What a gamma-glutamylcyclotransferase-like surface asks of a nanobody

The chemical problem here is a mixed surface. One part of the target site is greasy, built from valines, a methionine and prolines on neighboring strands. Beside it runs a polar loop with exposed backbone, and at the edges sit an arginine next to an aspartate, and a tyrosine next to a glutamate. A binder has to cover the greasy part snugly, satisfy the polar loop, and avoid burying charge that gets nothing in return.

The target is a gamma-glutamylcyclotransferase AIG2-like domain-containing protein from Micromonosporaceae, and the binder is a nanobody. Every structure and every binding outcome discussed here is computed, not measured. Residues are numbered sequentially along each chain as shown, not by an antibody scheme.

Target sequence: MPMLFSYGTLRDPAVQQATFGRLLTGQGDHLPGYAVTMLEITDPDVLAVSGQTHHPILVETGDEADSVPGAVFELTDDELVAADGYEVDDYYRVLVSLASGIRAWVYVAATP

Starting nanobody: EVQLVESGGGLVQAGGSLRLSCVASGITIEYRVTAWYRQPPGNERDWVATIVGDLEVYADSVKGRFTVSRDNAKNTLYLQMNSLEPEDTATYYCWDYRSRIWGQGTLVTVSS

Structure prediction before any mutation:
Amino acid sequence: MPMLFSYGTLRDPAVQQATFGRLLTGQGDHLPGYAVTMLEITDPDVLAVSGQTHHPILVETGDEADSVPGAVFELTDDELVAADGYEVDDYYRVLVSLASGIRAWVYVAATP
Amino acid sequence: EVQLVESGGGLVQAGGSLRLSCVASGITIEYRVTAWYRQPPGNERDWVATIVGDLEVYADSVKGRFTVSRDNAKNTLYLQMNSLEPEDTATYYCWDYRSRIWGQGTLVTVSS
Repeated sequence: MPMLFSYGTLRDPAVQQATFGRLLTGQGDHLPGYAVTMLEITDPDVLAVSGQTHHPILVETGDEADSVPGAVFELTDDELVAADGYEVDDYYRVLVSLASGIRAWVYVAATP
Repeated sequence: EVQLVESGGGLVQAGGSLRLSCVASGITIEYRVTAWYRQPPGNERDWVATIVGDLEVYADSVKGRFTVSRDNAKNTLYLQMNSLEPEDTATYYCWDYRSRIWGQGTLVTVSS
């Protein structure tokens, strides 16, 4: 069964119920070698619609001193597809090694 | 429905401090990626700080002077602003990245 690491809104029980039809059992974990940083939005059409000038991205730094806390969840294959739909086109997923040794998917920014 | 309500703005002399609050409803702020933005008079909205779980990311212009935090029991996001400068004069907004909802804003005026 695929494992998913989330530092964001997929940890929210209300989002889980809406997305998966159930609450997930998660455990705390960390993603080493990554940091959350902010990417400046430069597309004038996006800026005009929302006023959002920056969005968070997860970047691989390669420095083990960098670590992102979050939770890891076991999903079915169909639930992983549902998670892709929740994250939409803003993110894509990559397979990473968590501090616990668990191999898990995590969503990273699709567009820098 | 998601609502964000900012408060705590006012007039302050340069070098002073203010603490802004953003009370959320319709979301659980503990599980969200949320931010403070500000809009100086006659200018575009600009990013100030983002909180993701236990991680805080700051714009260079406020780093070391501003601290973002939250109180999960009150479902409230905070911005502690110290060593204020006239350039910090703006309407301050809280933002939820997932729902793409802004609050109505709270005005901060820093006089020299």

In the starting model, CDR1 of the binder covers one edge of the site: Tyr31 lies against target Arg11, Asp12 and Pro13, while Arg32 forms a salt bridge with target Asp12. CDR2 covers the greasy strands, with Leu55 and Val57 both touching target Val36. CDR3 brings Tyr97 to target Gln52 and Pro56, and Arg98 to target Tyr86. Framework residues Tyr37, Trp47 and Trp102 hydrogen-bond along the polar loop and its neighbors. This design is the first baseline.

According to the prediction, Thr28Val/Tyr31Leu makes the binder worse at holding the target. Both positions are in CDR1. Thr28 only grazes target Asp12, whereas Tyr31 packs against Arg11, Asp12 and Pro13 and hydrogen-bonds to Arg11 through its own backbone. For the new side chains, the model gives no placement worth trusting, so the contacts cannot explain the loss. One possible reason is that leucine is greasy but lacks tyrosine's aromatic ring. The two replacements came together, so neither can be blamed alone. The baseline stays.

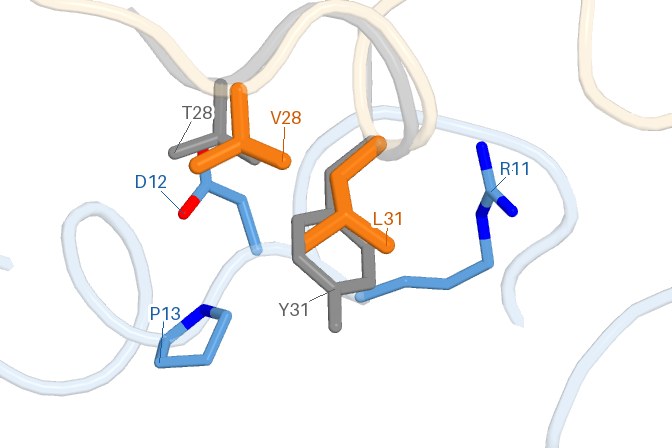
Close-up of binder replacements Tyr31Leu and Thr28Val near target Arg11, Asp12 and Pro13, with the old side chains gray, the new ones orange and the target's residues blue. In every panel, a dashed line is a polar contact in that particular model; the text goes by what most predictions agree on, which may be fewer bonds.

Were the binder to take on Tyr31Phe, the predicted result would be no change in binding. This replacement keeps the ring and removes only the hydroxyl. Phe31 still packs on target Arg11, Asp12 and Pro13, although the backbone hydrogen bond to Arg11 is no longer seen. The likely inference is that the ring matters more here than the hydroxyl. With no gain, the baseline is unchanged.

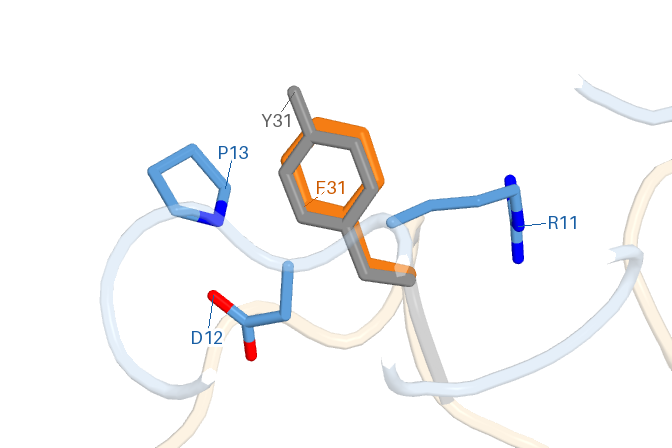
Close-up of binder replacement Tyr31Phe near target Arg11, Asp12 and Pro13.

Tyr31Asn/Thr50Leu on the binder: predicted binding flat vs. the baseline. Asn31 keeps target Asp12 and Pro13 but gives up Arg11. In CDR2, Thr50 touches target Met38, and Leu50 touches both Met38 and Pro56. Small shifts follow elsewhere: binder Leu55 gains Tyr7 and loses Val68, for instance, and Val57 loses Met38. Perhaps leucine's extra greasy surface offsets what asparagine gives up, but the pair does not separate the two effects. The baseline carries on as before.

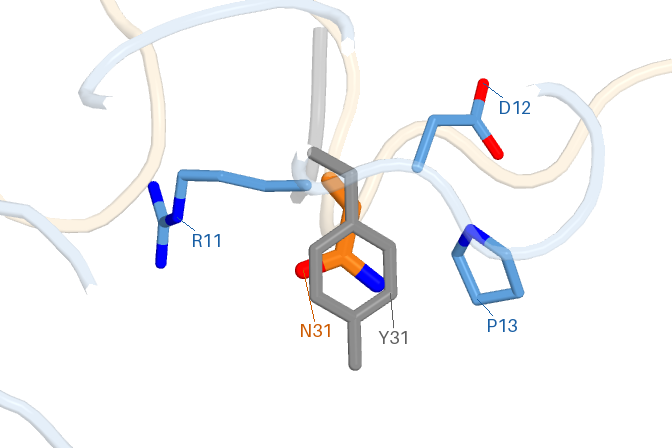
Close-up of binder replacement Tyr31Asn near target Arg11, Asp12 and Pro13.

Against the baseline, Tyr31Asn/Val52Met likely loses on binding, and by a wide margin. Val52, in CDR2, packs on target Tyr7 in the baseline, while Tyr31 holds the Arg11 edge. Neither new side chain settles into a dependable position in the model, so there are no contacts to account for the size of the drop. Methionine is longer and more flexible than valine, which may suit a close-fitting spot poorly. Asn31 was also present in the previous candidate, which held level, but in different company, so blame cannot be assigned cleanly. This candidate is set aside.

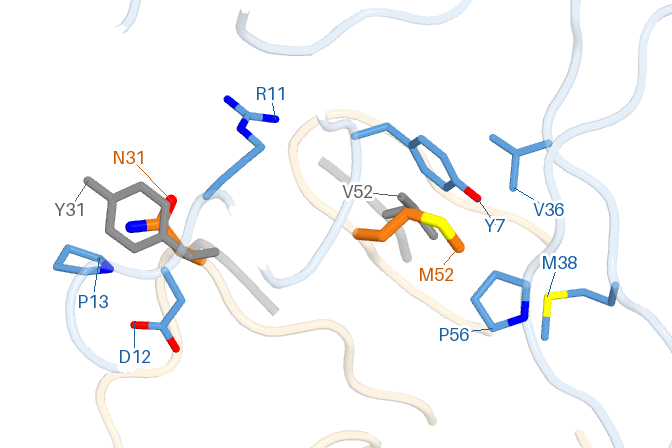
Close-up of binder replacements Tyr31Asn and Val52Met near target Tyr7, Arg11, Asp12, Pro13, Val36, Met38 and Pro56.

Basically, Arg98Trp/Arg100Asn is predicted to push binding nowhere. Both residues are in CDR3. Arg98 packs on target Thr9 and Tyr86, and its side chain hydrogen-bonds to Tyr86, including the backbone there. Trp98 drops those hydrogen bonds but packs on Thr9, Val15 and Tyr86. Arg100 hardly meets Gln52, while Asn100 rests on Ser50. Broad aromatic packing may be making up for the lost hydrogen bonds, though the pair leaves that unproven. The baseline remains.

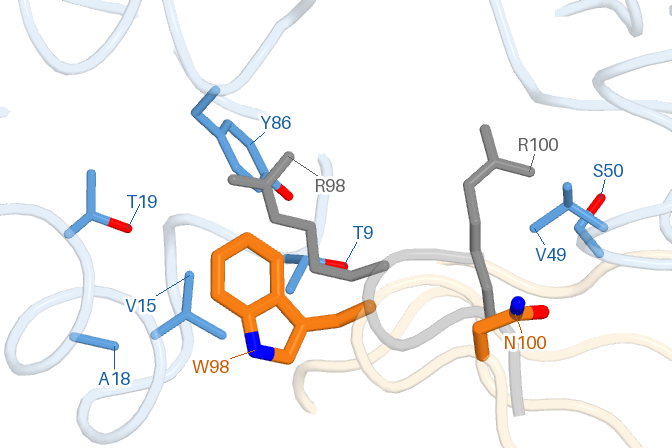
Close-up of binder replacements Arg98Trp and Arg100Asn near target Thr9, Val15, Ala18, Thr19, Val49, Ser50 and Tyr86.

According to the prediction, Tyr31Gln makes the binder worse at holding the target. This is a single replacement, so the loss belongs to position 31. Tyrosine's packing on target Arg11, Asp12 and Pro13 gives way to a glutamine whose modelled position is too uncertain to read. Glutamine is polar and has no ring, which may leave it a poor partner for this edge. The baseline is kept.

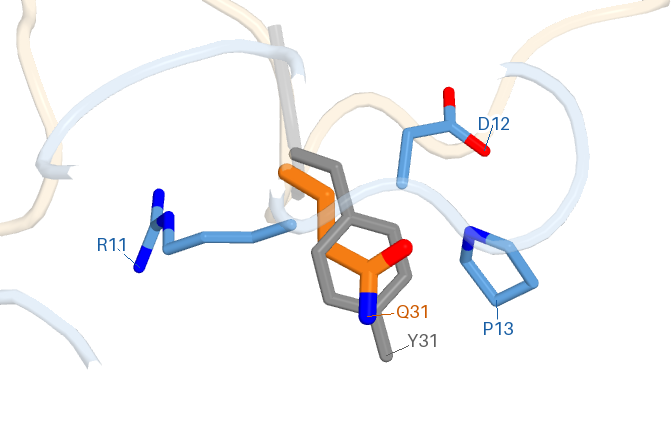
Close-up of binder replacement Tyr31Gln near target Arg11, Asp12 and Pro13.

Were the binder to take on Leu55Trp, the predicted result would be a loss of binding. Leu55, in CDR2, sits on the greasy strands against target Val36, Val68 and Pro69. Tryptophan is greasy too, but far bulkier, and the model cannot place it with confidence. A reasonable inference is that size, not polarity, is the trouble. Leucine stays in the baseline.

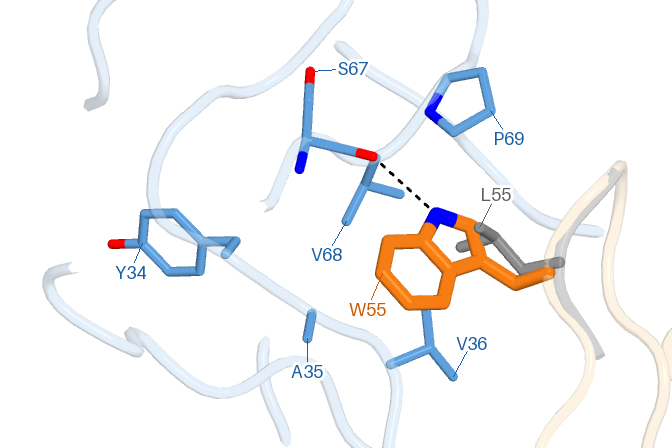
Close-up of binder replacement Leu55Trp near target Tyr34, Ala35, Val36, Ser67, Val68 and Pro69.

Tyr97Lys on the binder: predicted binding far down vs. the baseline. Tyr97, in CDR3, packs on target Gln52 and Pro56. Lysine swaps its ring for a flexible, positively charged chain, and no trustworthy position emerges for it. Losing the aromatic surface while adding a charge is the likely reason. The baseline does not move.

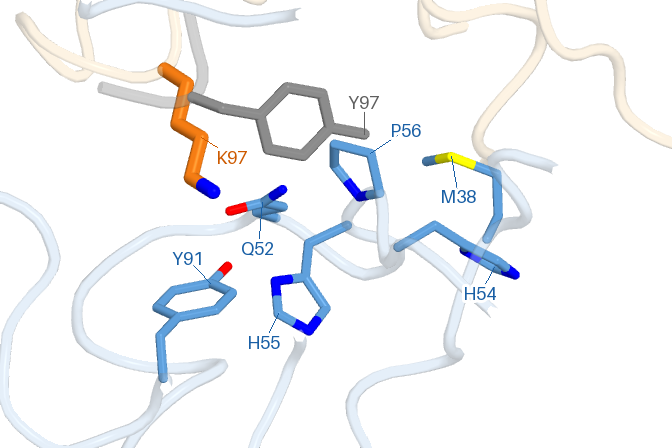
Close-up of binder replacement Tyr97Lys near target Met38, Gln52, His54, His55, Pro56 and Tyr91.

Against the baseline, Thr28Asp likely ties on binding. A negative charge facing target Asp12 might sound risky, yet Thr28 merely brushes that residue, and Asp28 makes no lasting contact with the target at all. The position is probably too peripheral for the charge to matter much. The baseline holds.

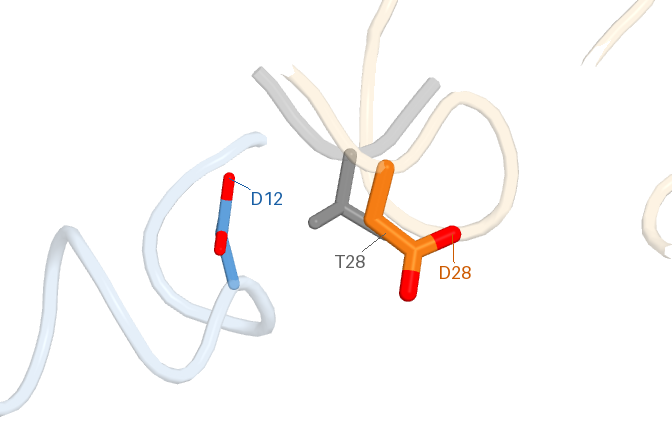
Close-up of binder replacement Thr28Asp near target Asp12.

Basically, Tyr97Met is predicted to push binding downward. The drop is plain, though not as large as the one predicted for lysine here. Methionine removes tyrosine's ring and hydroxyl but adds no charge. Its position in the model is again unreliable, so the old contacts with target Gln52 and Pro56 cannot be shown to survive. Greasiness alone does not seem to replace tyrosine. The baseline still has Tyr97.

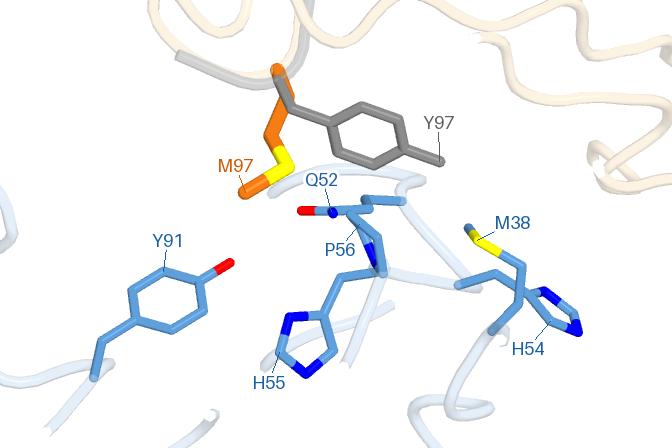
Close-up of binder replacement Tyr97Met near target Met38, Gln52, His54, His55, Pro56 and Tyr91.

According to the prediction, Arg98Met makes the binder no better or worse at holding the target. The arginine's hydrogen bonds to target Tyr86 disappear, along with its packing there. Met98 instead packs on Thr9 and Val15. Greasy contact may be compensating for lost polar contact, so the charge does not look essential. Arg98 remains in the baseline.

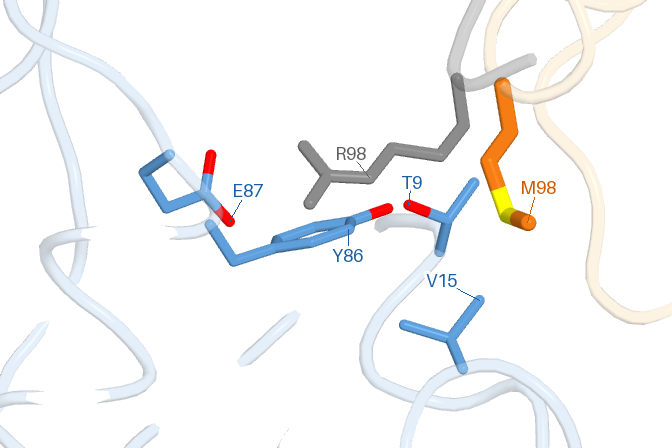
Close-up of binder replacement Arg98Met near target Thr9, Val15, Tyr86 and Glu87.

Were the binder to take on Thr50Ala/Val57Ile, the predicted result would be an improvement in binding. Both positions are in CDR2, over the greasy strands. Ala50 still touches target Met38, and Ile57 still packs on Val36 and Met38. Elsewhere, binder Asp46 gains a hydrogen bond to target Thr53, and Tyr97 gains packing on His55. Isoleucine's slightly larger greasy side chain may fill the patch better, but the pair hides how much each replacement contributes. This candidate becomes the new baseline, carrying both Ala50 and Ile57.

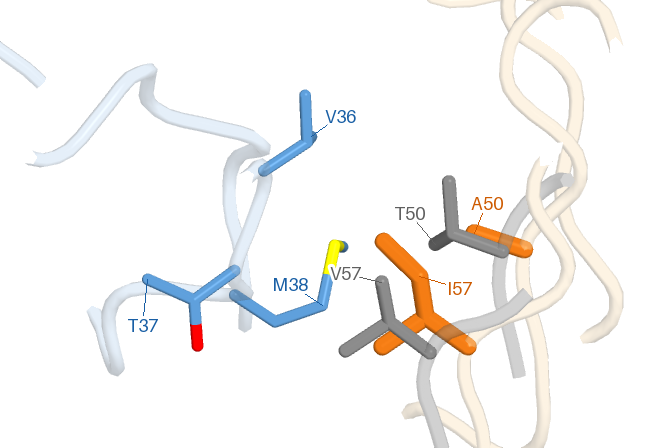
Close-up of binder replacements Val57Ile and Thr50Ala near target Val36, Thr37 and Met38.

Arg32Ser on the binder: predicted binding far up vs. the baseline. In the current baseline model, Arg32 no longer shows its salt bridge to target Asp12; it only skims Thr9, and Ser32 does the same. Binder Val52 gains packing on target Pro56, while Trp95 loses a hydrogen bond to Gln52. These modest changes do not explain so large a gain. Perhaps a bulky charged side chain was costing more than it returned. Ser32 joins Ala50 and Ile57 in the new baseline.

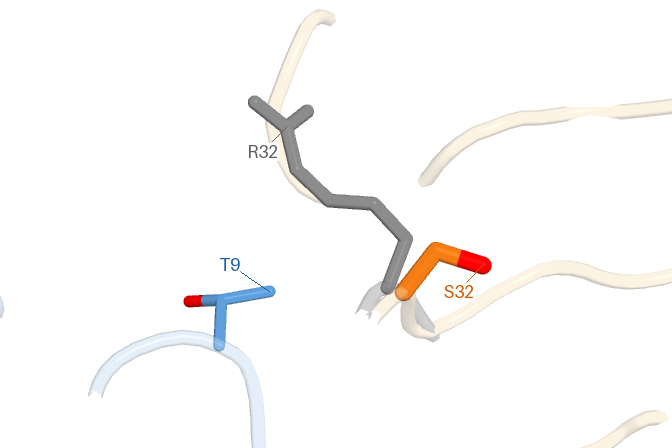
Close-up of binder replacement Arg32Ser near target Thr9.

Against the baseline, Arg98Lys likely ties on binding. Lysine keeps the positive charge, and it keeps the contacts as well: its side chain hydrogen-bonds to the backbone of target Tyr86 and packs on that residue, just as arginine does. Like for like is the simple reading. The baseline keeps arginine.

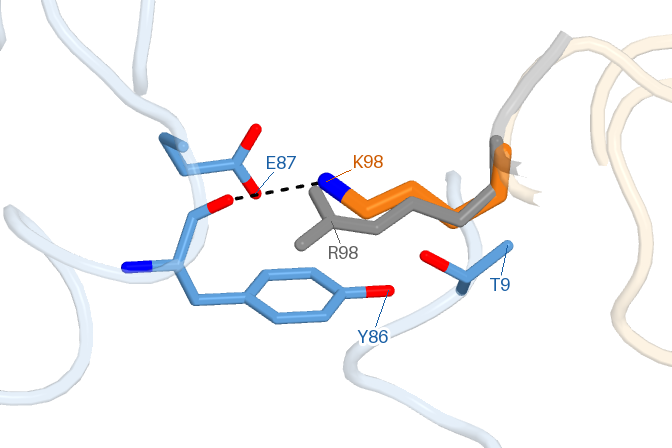
Close-up of binder replacement Arg98Lys near target Thr9, Tyr86 and Glu87.

Basically, Tyr31Ser/Arg98Lys is predicted to push binding sharply downward. Lys98 makes the same contacts as before, and alone on this same baseline it changed nothing, so suspicion falls on Ser31, though the two could also act together. Ser31 hydrogen-bonds to target Asp12 but loses the packing on Arg11 and Pro13. One small polar contact probably cannot replace a whole aromatic ring. The baseline stays put.

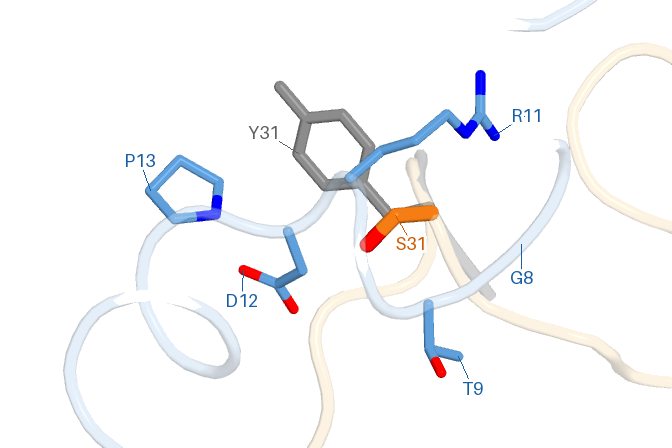
Close-up of binder replacement Tyr31Ser near target Gly8, Thr9, Arg11, Asp12 and Pro13.

According to the prediction, Ser32Leu/Tyr97Leu makes the binder far worse at holding the target. Leu32 still just skims Thr9. In the baseline, Tyr97 packs on target Gln52, His55 and Pro56, and its side chain hydrogen-bonds to the backbone of His54; Leu97 keeps only Pro56. Hydrogen bonds from binder Tyr37 and Asp46 to Thr53, and from Arg98 to Tyr86, vanish too. Leucine has neither ring nor hydroxyl, which may explain much of the damage, but the share due to Leu32 is unknown. The baseline is not replaced.

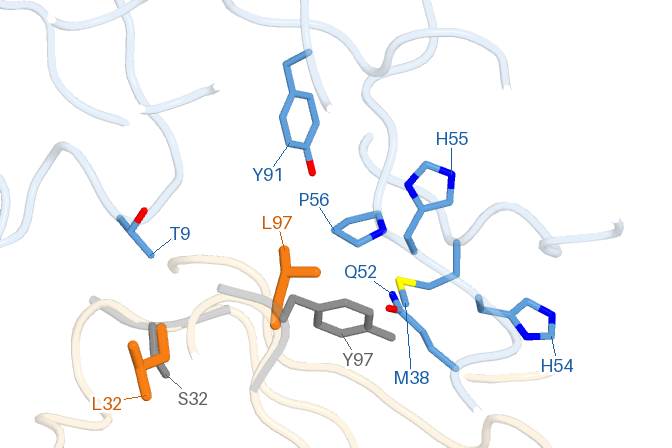
Close-up of binder replacements Tyr97Leu and Ser32Leu near target Thr9, Met38, Gln52, His54, His55, Pro56 and Tyr91.

That leaves the baseline with Arg32Ser, Thr50Ala and Val57Ile as the best design overall. It is predicted to bind far better than the starting nanobody, and its modelled interface carries moderate confidence.

Final nanobody: EVQLVESGGGLVQAGGSLRLSCVASGITIEYSVTAWYRQPPGNERDWVAAIVGDLEIYADSVKGRFTVSRDNAKNTLYLQMNSLEPEDTATYYCWDYRSRIWGQGTLVTVSS

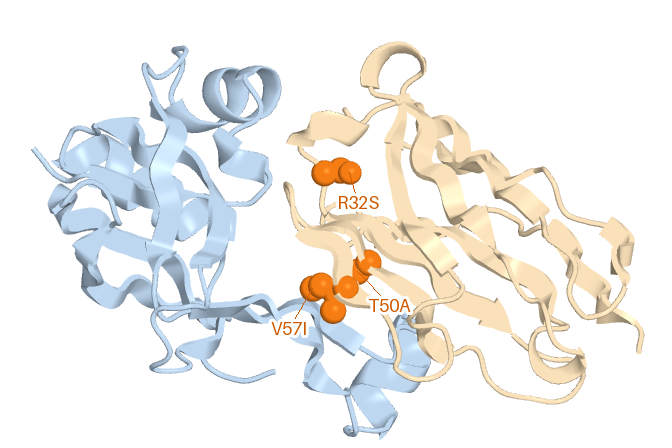
The whole final complex, with the target pale blue, the binder pale orange, and the side chains that differ from the start shown as orange spheres.

So what does this target want from a binder? At position 31, the predictions favor an aromatic side chain against target Arg11, Asp12 and Pro13. Phenylalanine serves as well as tyrosine, glutamine loses, and the leucine and serine candidates lose too, though each had a partner. Asparagine held level only alongside Thr50Leu.

At position 97, they favor tyrosine, which combines a ring for target Gln52, His55 and Pro56 with a hydrogen bond to the backbone of His54. Lysine and methionine both lose, and leucine loses in a pair.

Over the greasy strands, the predictions favor side chains that are nonpolar and well sized: leucine at 55, not tryptophan, and alanine at 50 with isoleucine at 57, credited only as a pair. Valine at 52 is worth keeping, since the one candidate with methionine there did badly, although Tyr31 had changed as well.

At position 32, serine is strongly favored over arginine, for reasons the contacts do not reveal; leucine there is doubtful, having been tried only with a damaging change at 97. Position 98 is forgiving: arginine, lysine and methionine come out level, as does tryptophan when paired with Arg100Asn. Position 28 has little say, at least for aspartate.

Around the polar loop, binder Tyr37, Asp46, Trp47, Trp95 and Trp102 supply hydrogen bonds and packing in the final model. None was varied, so their importance is inferred from contacts alone. What the predictions advise against is stripping the rings from positions 31 and 97, crowding position 55, and assuming that a charge near the edge must pay its way.